Reshaping a nanobody's interface with a transcription factor

The target was a transcription factor protein, possibly just one domain of it: MIQGMETEQRVDLLLSLTNVRSESQISALKRHFVDGLNASACAAFEGIPESNFQRVIDRVQEVDAKIEQIKDLDWARFKSEK

The starting binder was a nanobody of 122 residues: QVQLQESGGGLVQAGGSLRLSCAASGTDISNYLGGWYRQAPGKEREFVATIFDDGITRYADSVKGRFTISRDNAKNTVYLQMNSLKPEDTAVYYCAVFALYAPDSSSDNSYWGQGTQVTVSS

Here is the predicted structure of the unmutated complex.
Amino acid sequence: MIQGMETEQRVDLLLSLTNVRSESQISALKRHFVDGLNASACAAFEGIPESNFQRVIDRVQEVDAKIEQIKDLDWARFKSEK
Amino acid sequence: QVQLQESGGGLVQAGGSLRLSCAASGTDISNYLGGWYRQAPGKEREFVATIFDDGITRYADSVKGRFTISRDNAKNTVYLQMNSLKPEDTAVYYCAVFALYAPDSSSDNSYWGQGTQVTVSS
């Protein structure tokens, strides 16, 4: 995932695959990935520790990386069936 | 060198008011999130208030309706108006600023002041 390059819908789908439920963490995450604000400012505005927010970022990045791996496997299968 | 200098602290009676100022030098803080935090003896530092570059604010529940954060970008300064002060508000108050957008070349995303003592007597 790239800061400021995500849609709210894609962030919501990724979050649905995690146990993240904190409203402040979710708001900070969208400000960071959708609105393009720096992670430290997002955490500061919500009044949450930056280390806690970084763990949330790392969790959604891990989920995103696995989704990209699945897409790569699906693409390879498409090529082999031709 | 970036510096934040707090002022306006002191001793005040319960129910009184103080206005804190945080003057920044060495950088323009117009594109920074401004914030106030406090730490009472034996406690962890806690969030008080933040203000976006466009003036959108957020407050801790314990200070809502009593404290007002503001900024004057022309003076490179962030303020905290504290009204209806309580003994529980006694703490060292810290100003901080956080870069809202990616910096041009530096990785330093935040700056903190040295703190100013606020003491509220009953």
């Amino acid at each position: 995932m790239i800061q400021g390059m995500e849609t709210e819908q894609r962030v919501d789908l990724l979050l649905s695959l995690t146990n993240v439920r904190s409203e402040s963490q979710i708001s900070a995450l969208k400000r960071h990935f959708v609105d393009g604000l720096n992670a430290s400012a997002c955490a500061a505005f919500e009044g949450i520790p930056e280390s806690n927010f970084q763990r949330v970022i790392d969790r959604v990045q891990e989920v995103d990386a696995k989704i990209e791996q699945i897409k790569d496997l699906d693409w390879a299968r498409f090529k082999s069936e031709k | 060198q970036v510096q934040l200098q707090e002022s306006g602290g002191g001793l005040v009676q319960a129910g009184g008011s103080l206005r804190l100022s945080c003057a920044a030098s060495g950088t323009d803080i117009s594109n920074y999130l401004g914030g106030w935090y406090r730490q009472a003896p034996g406690k962890e530092r806690e969030f008080v208030a933040t203000i976006f570059d466009d003036g959108i604010t957020r407050y801790a529940d314990s200070v809502k309706g009593r404290f007002t954060i503001s900024r004057d970008n022309a003076k490179n300064t962030v303020y905290l108006q504290m009204n209806s002060l309580k003994p529980e508000d006694t703490a060292v108050y810290y100003c901080a600023v956080f870069a809202l957008y990616a910096p041009d070349s530096s990785s330093d995303n935040s700056y903190w002041g040295q703190g100013t003592q606020v003491t509220v007597s009953s």

The site centred on a helical stretch of the target carrying Ser40, Ala41, Ala44, Phe45 and Glu46, flanked by the loop residues Gly36, Leu37, Asn38 and Gly47, with Arg31 and Gln3 nearby. Numbering runs sequentially along each chain, with no antibody scheme. Every structure and outcome here was computed from models of the interface, and none was measured.

In the starting complex, the nanobody's Leu33 (CDR1) and Phe98 (CDR3) covered the target's two alanines. Target Phe45 met binder Leu33 and the CDR2 residues Thr50, Phe52 and Arg58, the last of which formed a salt bridge with target Glu46. The CDR3 backbone from Ala99 to Ala102 hydrogen-bonded to target Asn38, and framework Phe47 rested against target Gly47. Each mutant was built on the best design so far, the incumbent, and compared with it.

The first mutant, A99P in CDR3, left predicted binding about the same. Binder Ala99 had reached target Asn38 through a backbone hydrogen bond, and proline kept it. Proline has no amide hydrogen to donate, but its carbonyl can still accept a bond, which probably explains the tolerance. The starting design remained the incumbent.

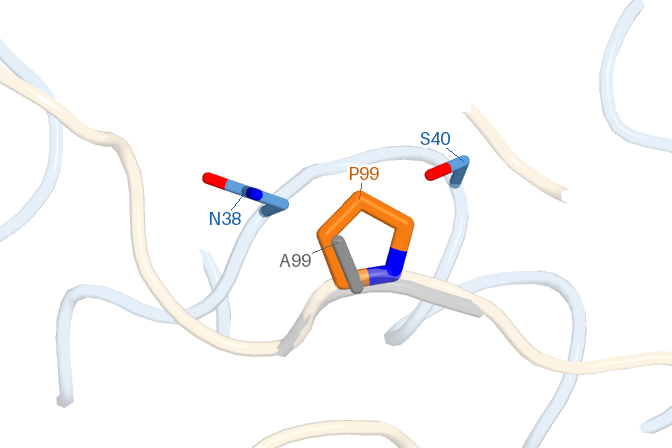
A99P beside target Asn38 and Ser40, with the old side chain in gray, the new one in orange and target residues in blue. Throughout, dashed lines are the polar contacts of just the one model drawn; some don't hold up in repeat predictions, and the text doesn't count them.

T50F in CDR2 and F98K in CDR3, made together, were expected to give a weaker binder. Thr50 had touched target Phe45 and hydrogen-bonded to its backbone, while Phe98 had covered target Ala41 and Ala44. The mutant could not be placed reliably, so its contacts were unknown. Trading a small hydroxyl-bearing side chain for a ring could have hurt, as could bringing a charge to a nonpolar patch. Neither change was kept.

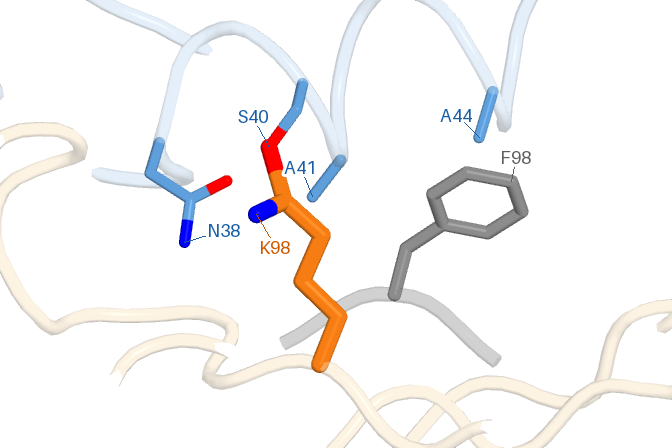
F98K with target Asn38, Ser40, Ala41 and Ala44.

F98W was predicted to boost binding. Tryptophan held the phenylalanine's contacts with target Ala41 and Ala44 and extended them to Ser40. Such short side chains leave a shallow surface on a helix, and the broader indole ring plausibly covered more of it. This mutant became the incumbent.

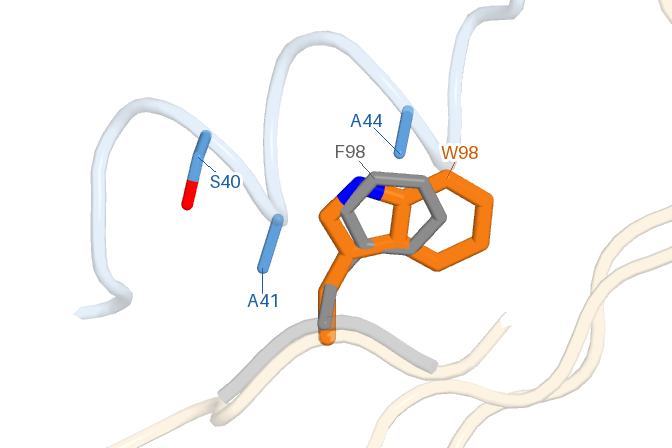
F98W with target Ser40, Ala41 and Ala44.

Combining L33T in CDR1 with L100W in CDR3 made the nanobody far less likely to bind, by the model. Leu33 had spanned target Ala41, Ala44 and Phe45, and Leu100 had shared a backbone-to-backbone hydrogen bond with target Asn38. No dependable binding geometry emerged for the mutant. The shorter, more polar threonine may have left the hydrophobic centre underfilled, or tryptophan may have crowded the target's loop. Both were discarded.

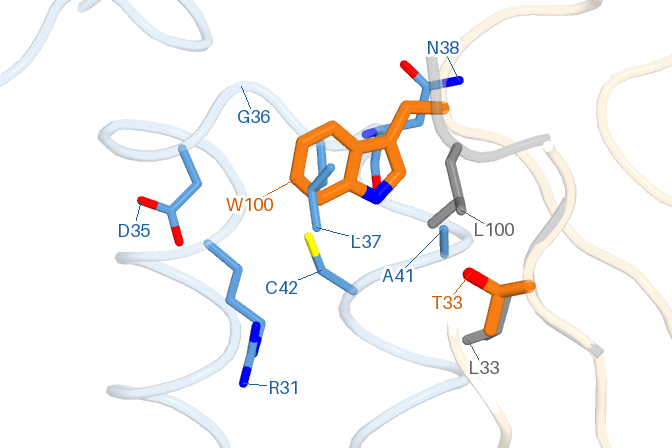
L100W and L33T, laid onto the earlier design's pose, with target Arg31, Asp35, Gly36, Leu37, Asn38, Ala41 and Cys42.

With T50V alone, predicted binding was much weaker. Valine is nearly the same shape as threonine, with a methyl group in place of the hydroxyl, so its side chain cannot hydrogen-bond to the backbone of target Phe45. The model no longer settled on a bound arrangement. That so small a difference mattered so much suggested that the hydroxyl helped locate the nanobody on the helix. Thr50 stayed.

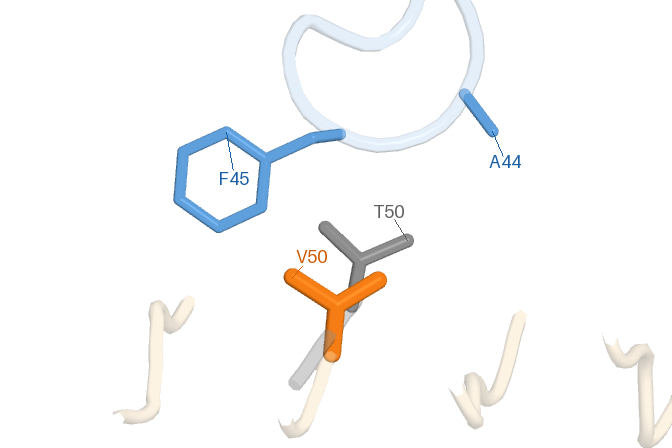
T50V with target Ala44 and Phe45.

Y101I, in CDR3, was predicted to be tolerated, with no real gain or loss. The tyrosine had lain against target Leu37, whereas isoleucine only grazed Gly36, Leu37 and Asn38. The ring's contact apparently contributed little, and the incumbent was unchanged.

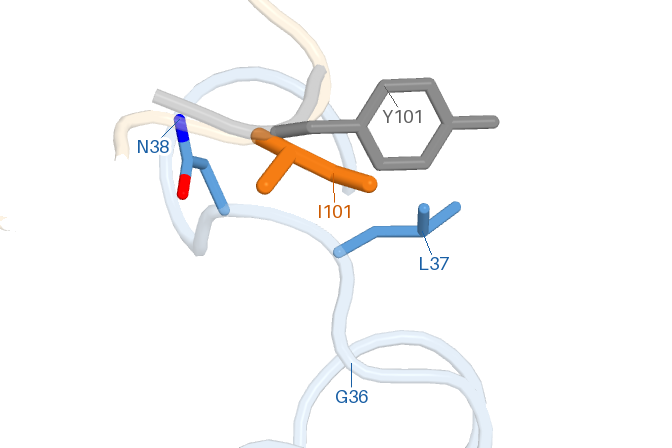
Y101I with target Gly36, Leu37 and Asn38.

Y101L at the same position made little difference to predicted binding. Leucine gave up the tyrosine's contact with target Leu37 and showed a backbone hydrogen bond to Asn38, while neighbouring binder Leu100 took up contact with Leu37. The loop seemed able to share this job between residues, but with nothing gained, Tyr101 was retained.

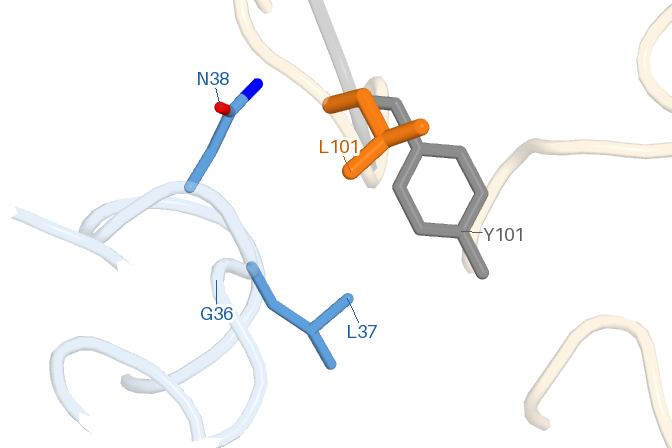
Y101L with target Gly36, Leu37 and Asn38.

The CDR2 change I56Y was predicted to diminish binding. Ile56 touched target Phe45 in the incumbent, and so did the tyrosine, while binder Arg58 gained a hydrogen bond to the Phe45 backbone. Those contacts did not explain the loss, although a large ring may have fitted less comfortably among the residues already gathered there. The change was dropped.

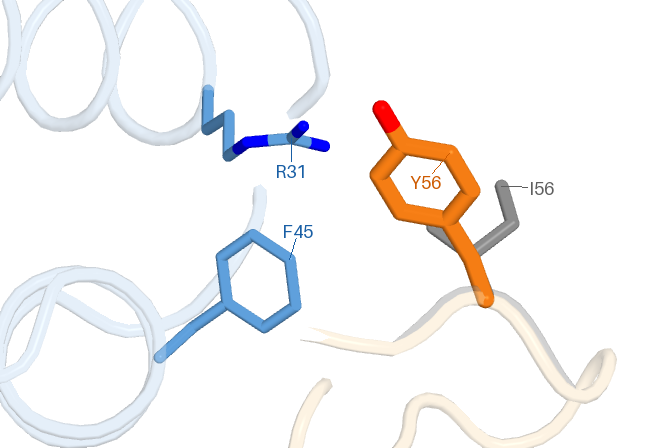
I56Y with target Arg31 and Phe45.

R58K in CDR2, paired with A99P, was expected to make a stronger binder. Arg58 had lain against target Phe45 and Glu46 and formed a salt bridge with the glutamate. Lysine kept the salt bridge and the Phe45 contact, but no longer nestled against Glu46. Pro99 preserved the backbone bond to target Asn38. The earlier neutral result for A99P hinted at a role for the slimmer, more flexible lysine, but R58K was never tested alone, so the gain belonged to the pair. Both changes entered the incumbent.

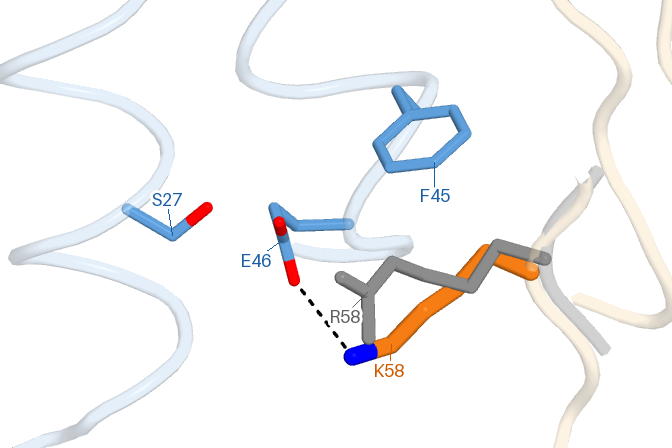
R58K with target Ser27, Phe45 and Glu46.

T50I was predicted to be severely damaging. As with valine, the side chain could not make threonine's hydrogen bond to the backbone of target Phe45, and the model found no convincing way to dock the mutant. Extra hydrocarbon beside the phenylalanine was apparently no substitute for the hydroxyl, and the incumbent stood.

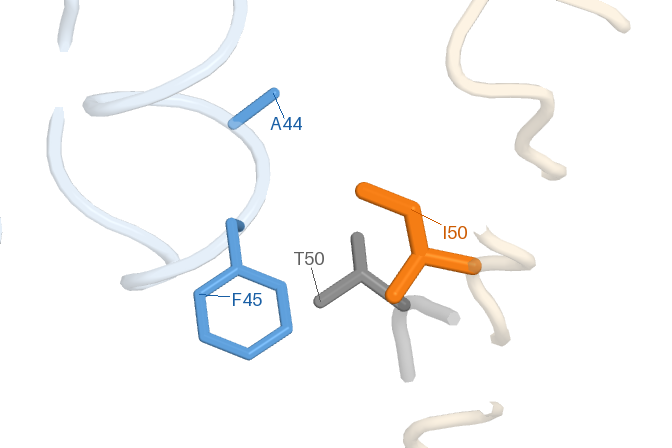
T50I with target Ala44 and Phe45.

After P99L, the nanobody was about as likely to bind as before, by the model. The backbone hydrogen bond to target Asn38 survived, and binder Leu100 picked up a contact with target Leu37. Alanine, proline and leucine had now all served at position 99, as one might expect where the main chain makes the contact. Proline stayed in place.

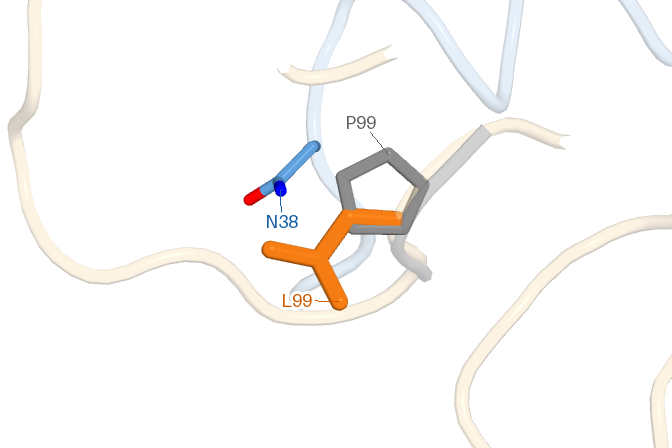
P99L with target Asn38.

The reversion W98F was expected to yield a far weaker binder. Phenylalanine still covered target Ala41 and Ala44 but fell short of Ser40. This supported the idea that the larger ring suited the shallow patch, now in a design carrying Lys58 and Pro99, though the contacts alone did not show why the penalty was so large. Trp98 was kept.

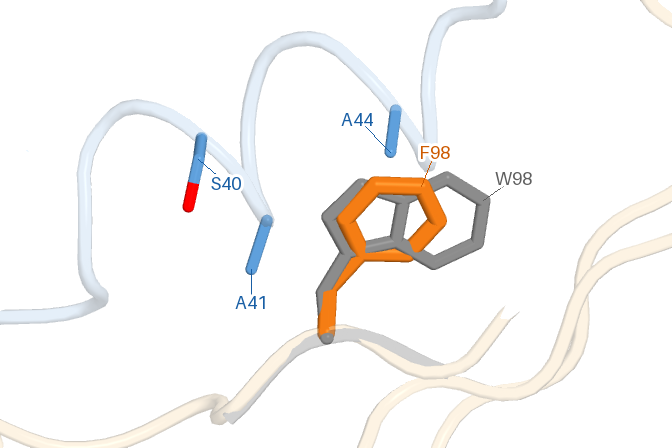
W98F with target Ser40, Ala41 and Ala44.

F52L, in CDR2, was predicted to be advantageous. The phenylalanine had touched target Arg31, Leu37 and Phe45, while leucine touched only Phe45. Elsewhere, binder Leu100 gained contact with target Leu37, and the binder's framework Tyr37 lost a hydrogen bond to the backbone of target Ala44. The contacts offered no simple explanation. Perhaps the smaller side chain let CDR2 and CDR3 settle more comfortably around the site. This mutant took over as the incumbent.

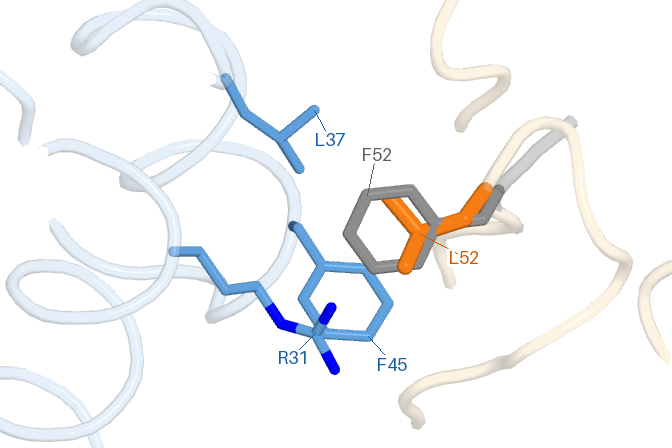
F52L with target Arg31, Leu37 and Phe45.

For W98M, predicted binding was weaker. Methionine reached target Ala41 and Ala44 but not Ser40. The effect also spread, as binder Leu33 lost its contact with target Ala41 and binder Ile56 lost its contact with target Phe45. A flexible hydrophobic chain seemed a poor replacement for a broad, rigid ring, which may also have steadied the rest of the interface. The incumbent kept its tryptophan.

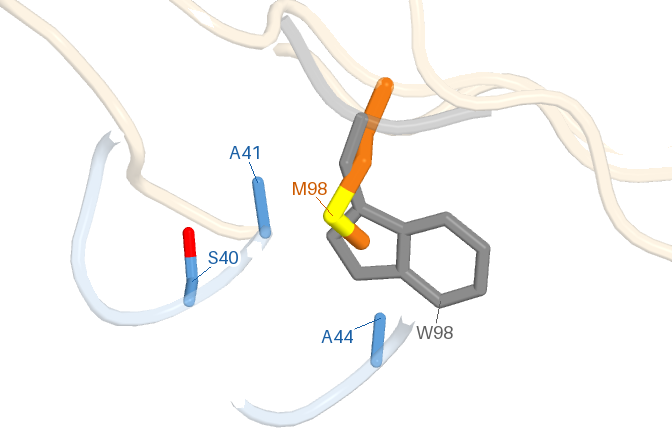
W98M with target Ser40, Ala41 and Ala44.

D28S, in CDR1, had no appreciable effect on predicted binding. Neither aspartate nor serine made lasting contact with the target, so removing the negative charge had little to act on. It was not carried forward.

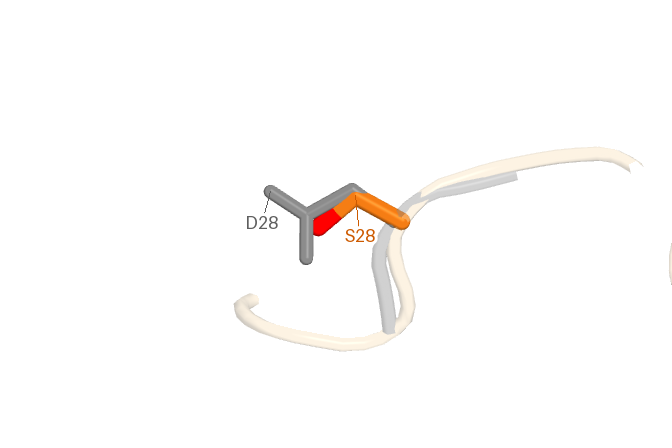
D28S, with no target residue close enough to be drawn.

Making D28S together with S107P in CDR3 also left predicted binding level with the incumbent. Neither position engaged the target consistently, before or after. Proline restricts a loop's backbone, but any stiffening here brought no visible benefit, and the pair was set aside.

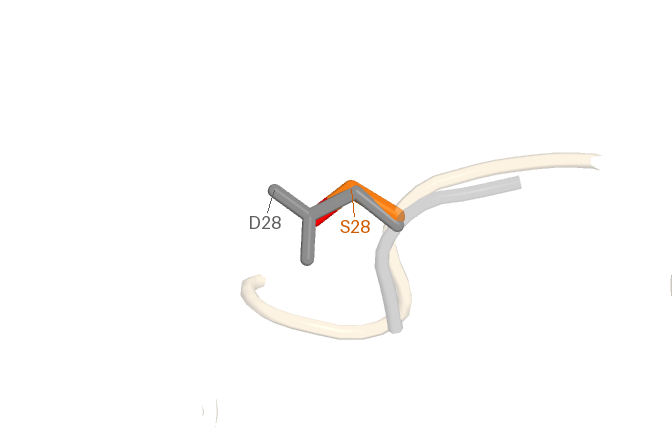
D28S in the double mutant, with no target residue near enough to show.

D104S with S107P was predicted to be tolerated without improving anything. Both lay in the part of CDR3 beyond the stretch bonded to target Asn38, and neither the old nor the new residues held on to the target. Changing charge and flexibility there seemed to matter little, so the incumbent remained.

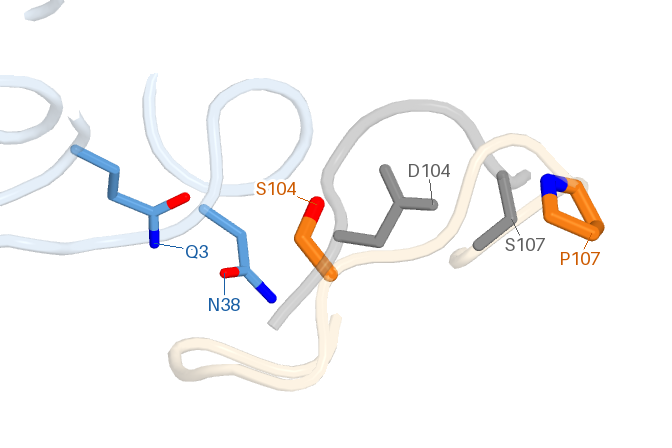
D104S and S107P with target Gln3 and Asn38.

The mutant carrying L52I in CDR2 and S105G in CDR3 was less likely to bind, by the model. Isoleucine touched target Phe45 just as leucine had, position 105 had no regular contact in either form, and binder Tyr101 gained a contact with target Gly36. Nothing there accounted for the decline. Isoleucine branches closer to the backbone and may have fitted differently, or glycine may have loosened CDR3. Neither was adopted.

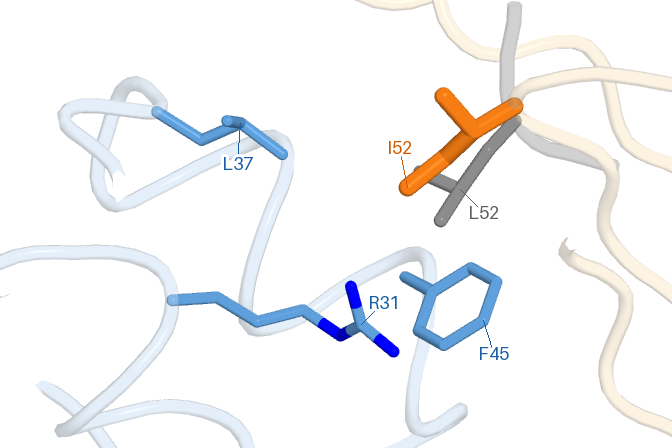
L52I with target Arg31, Leu37 and Phe45.

T50G with L100F was predicted to diminish binding sharply. Glycine removed the side chain that had touched target Phe45 and bonded to its backbone, while phenylalanine replaced a leucine that lay against target Leu37 and shared a backbone bond with Asn38. The mutant's placement was too uncertain to read new contacts. The valine and isoleucine mutants made the loss of Thr50 a likely cause, but the ring at position 100 could also have contributed. The incumbent held.

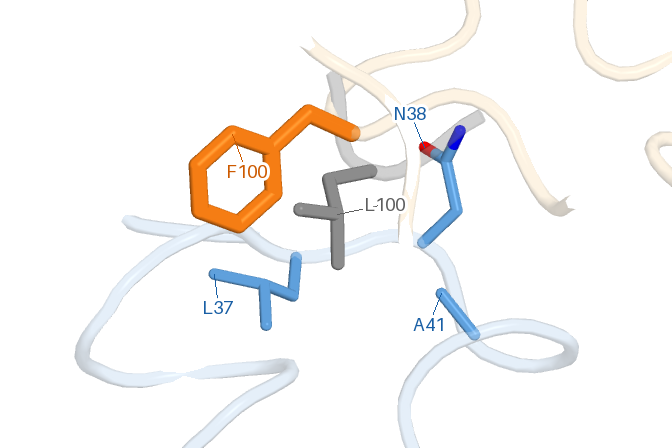
L100F with target Leu37, Asn38 and Ala41.

The best design overall was the one that came out of the F52L mutant, carrying F52L, R58K, F98W and A99P. It was expected to be a far stronger binder than the starting nanobody, and its interface was modelled with confidence.

Its sequence was: QVQLQESGGGLVQAGGSLRLSCAASGTDISNYLGGWYRQAPGKEREFVATILDDGITKYADSVKGRFTISRDNAKNTVYLQMNSLKPEDTAVYYCAVWPLYAPDSSSDNSYWGQGTQVTVSS

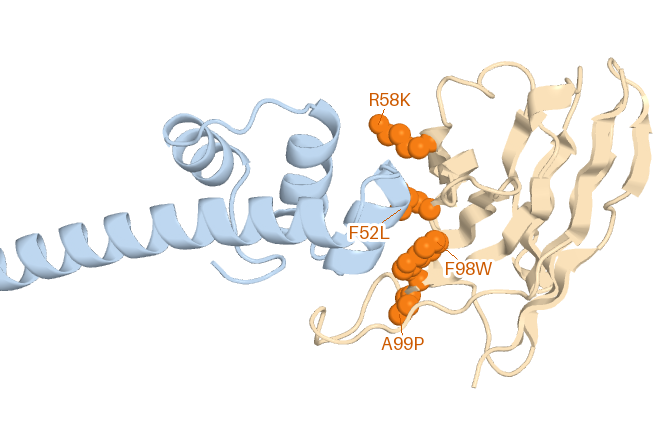
The whole final complex, with the target in pale blue, the binder in pale orange and the side chains that differ from the start as orange spheres.

The predictions favored a binder that covered the target's small nonpolar patch and anchored itself with a few polar contacts. Over target Ser40, Ala41 and Ala44, they favored the broad ring of Trp98 above phenylalanine or methionine. Around target Phe45, they favored compact aliphatic side chains, with Leu52 and Ile56 each preferred to the aromatic residue it was compared with. Leu33 completed that group, though it was only ever changed alongside another residue. Thr50 looked especially hard to replace, probably because its hydroxyl bonded to the Phe45 backbone. Facing target Glu46, the best design kept a positive charge in Lys58, and framework Phe47, never varied, stayed against target Gly47.

At target Leu37 and Asn38, the models favored keeping the CDR3 backbone from 99 to 102 in place, with some freedom in the side chains at 99 and 101. The changes tried at 28, 104 and 107 offered no predicted gain. The clearest things to avoid were removing the hydroxyl at 50, shrinking the ring at 98 and putting large rings at 52 or 56. Aromatic residues at 100 and a lysine at 98 deserved caution too, although each appeared only in a double mutant and could not be blamed alone.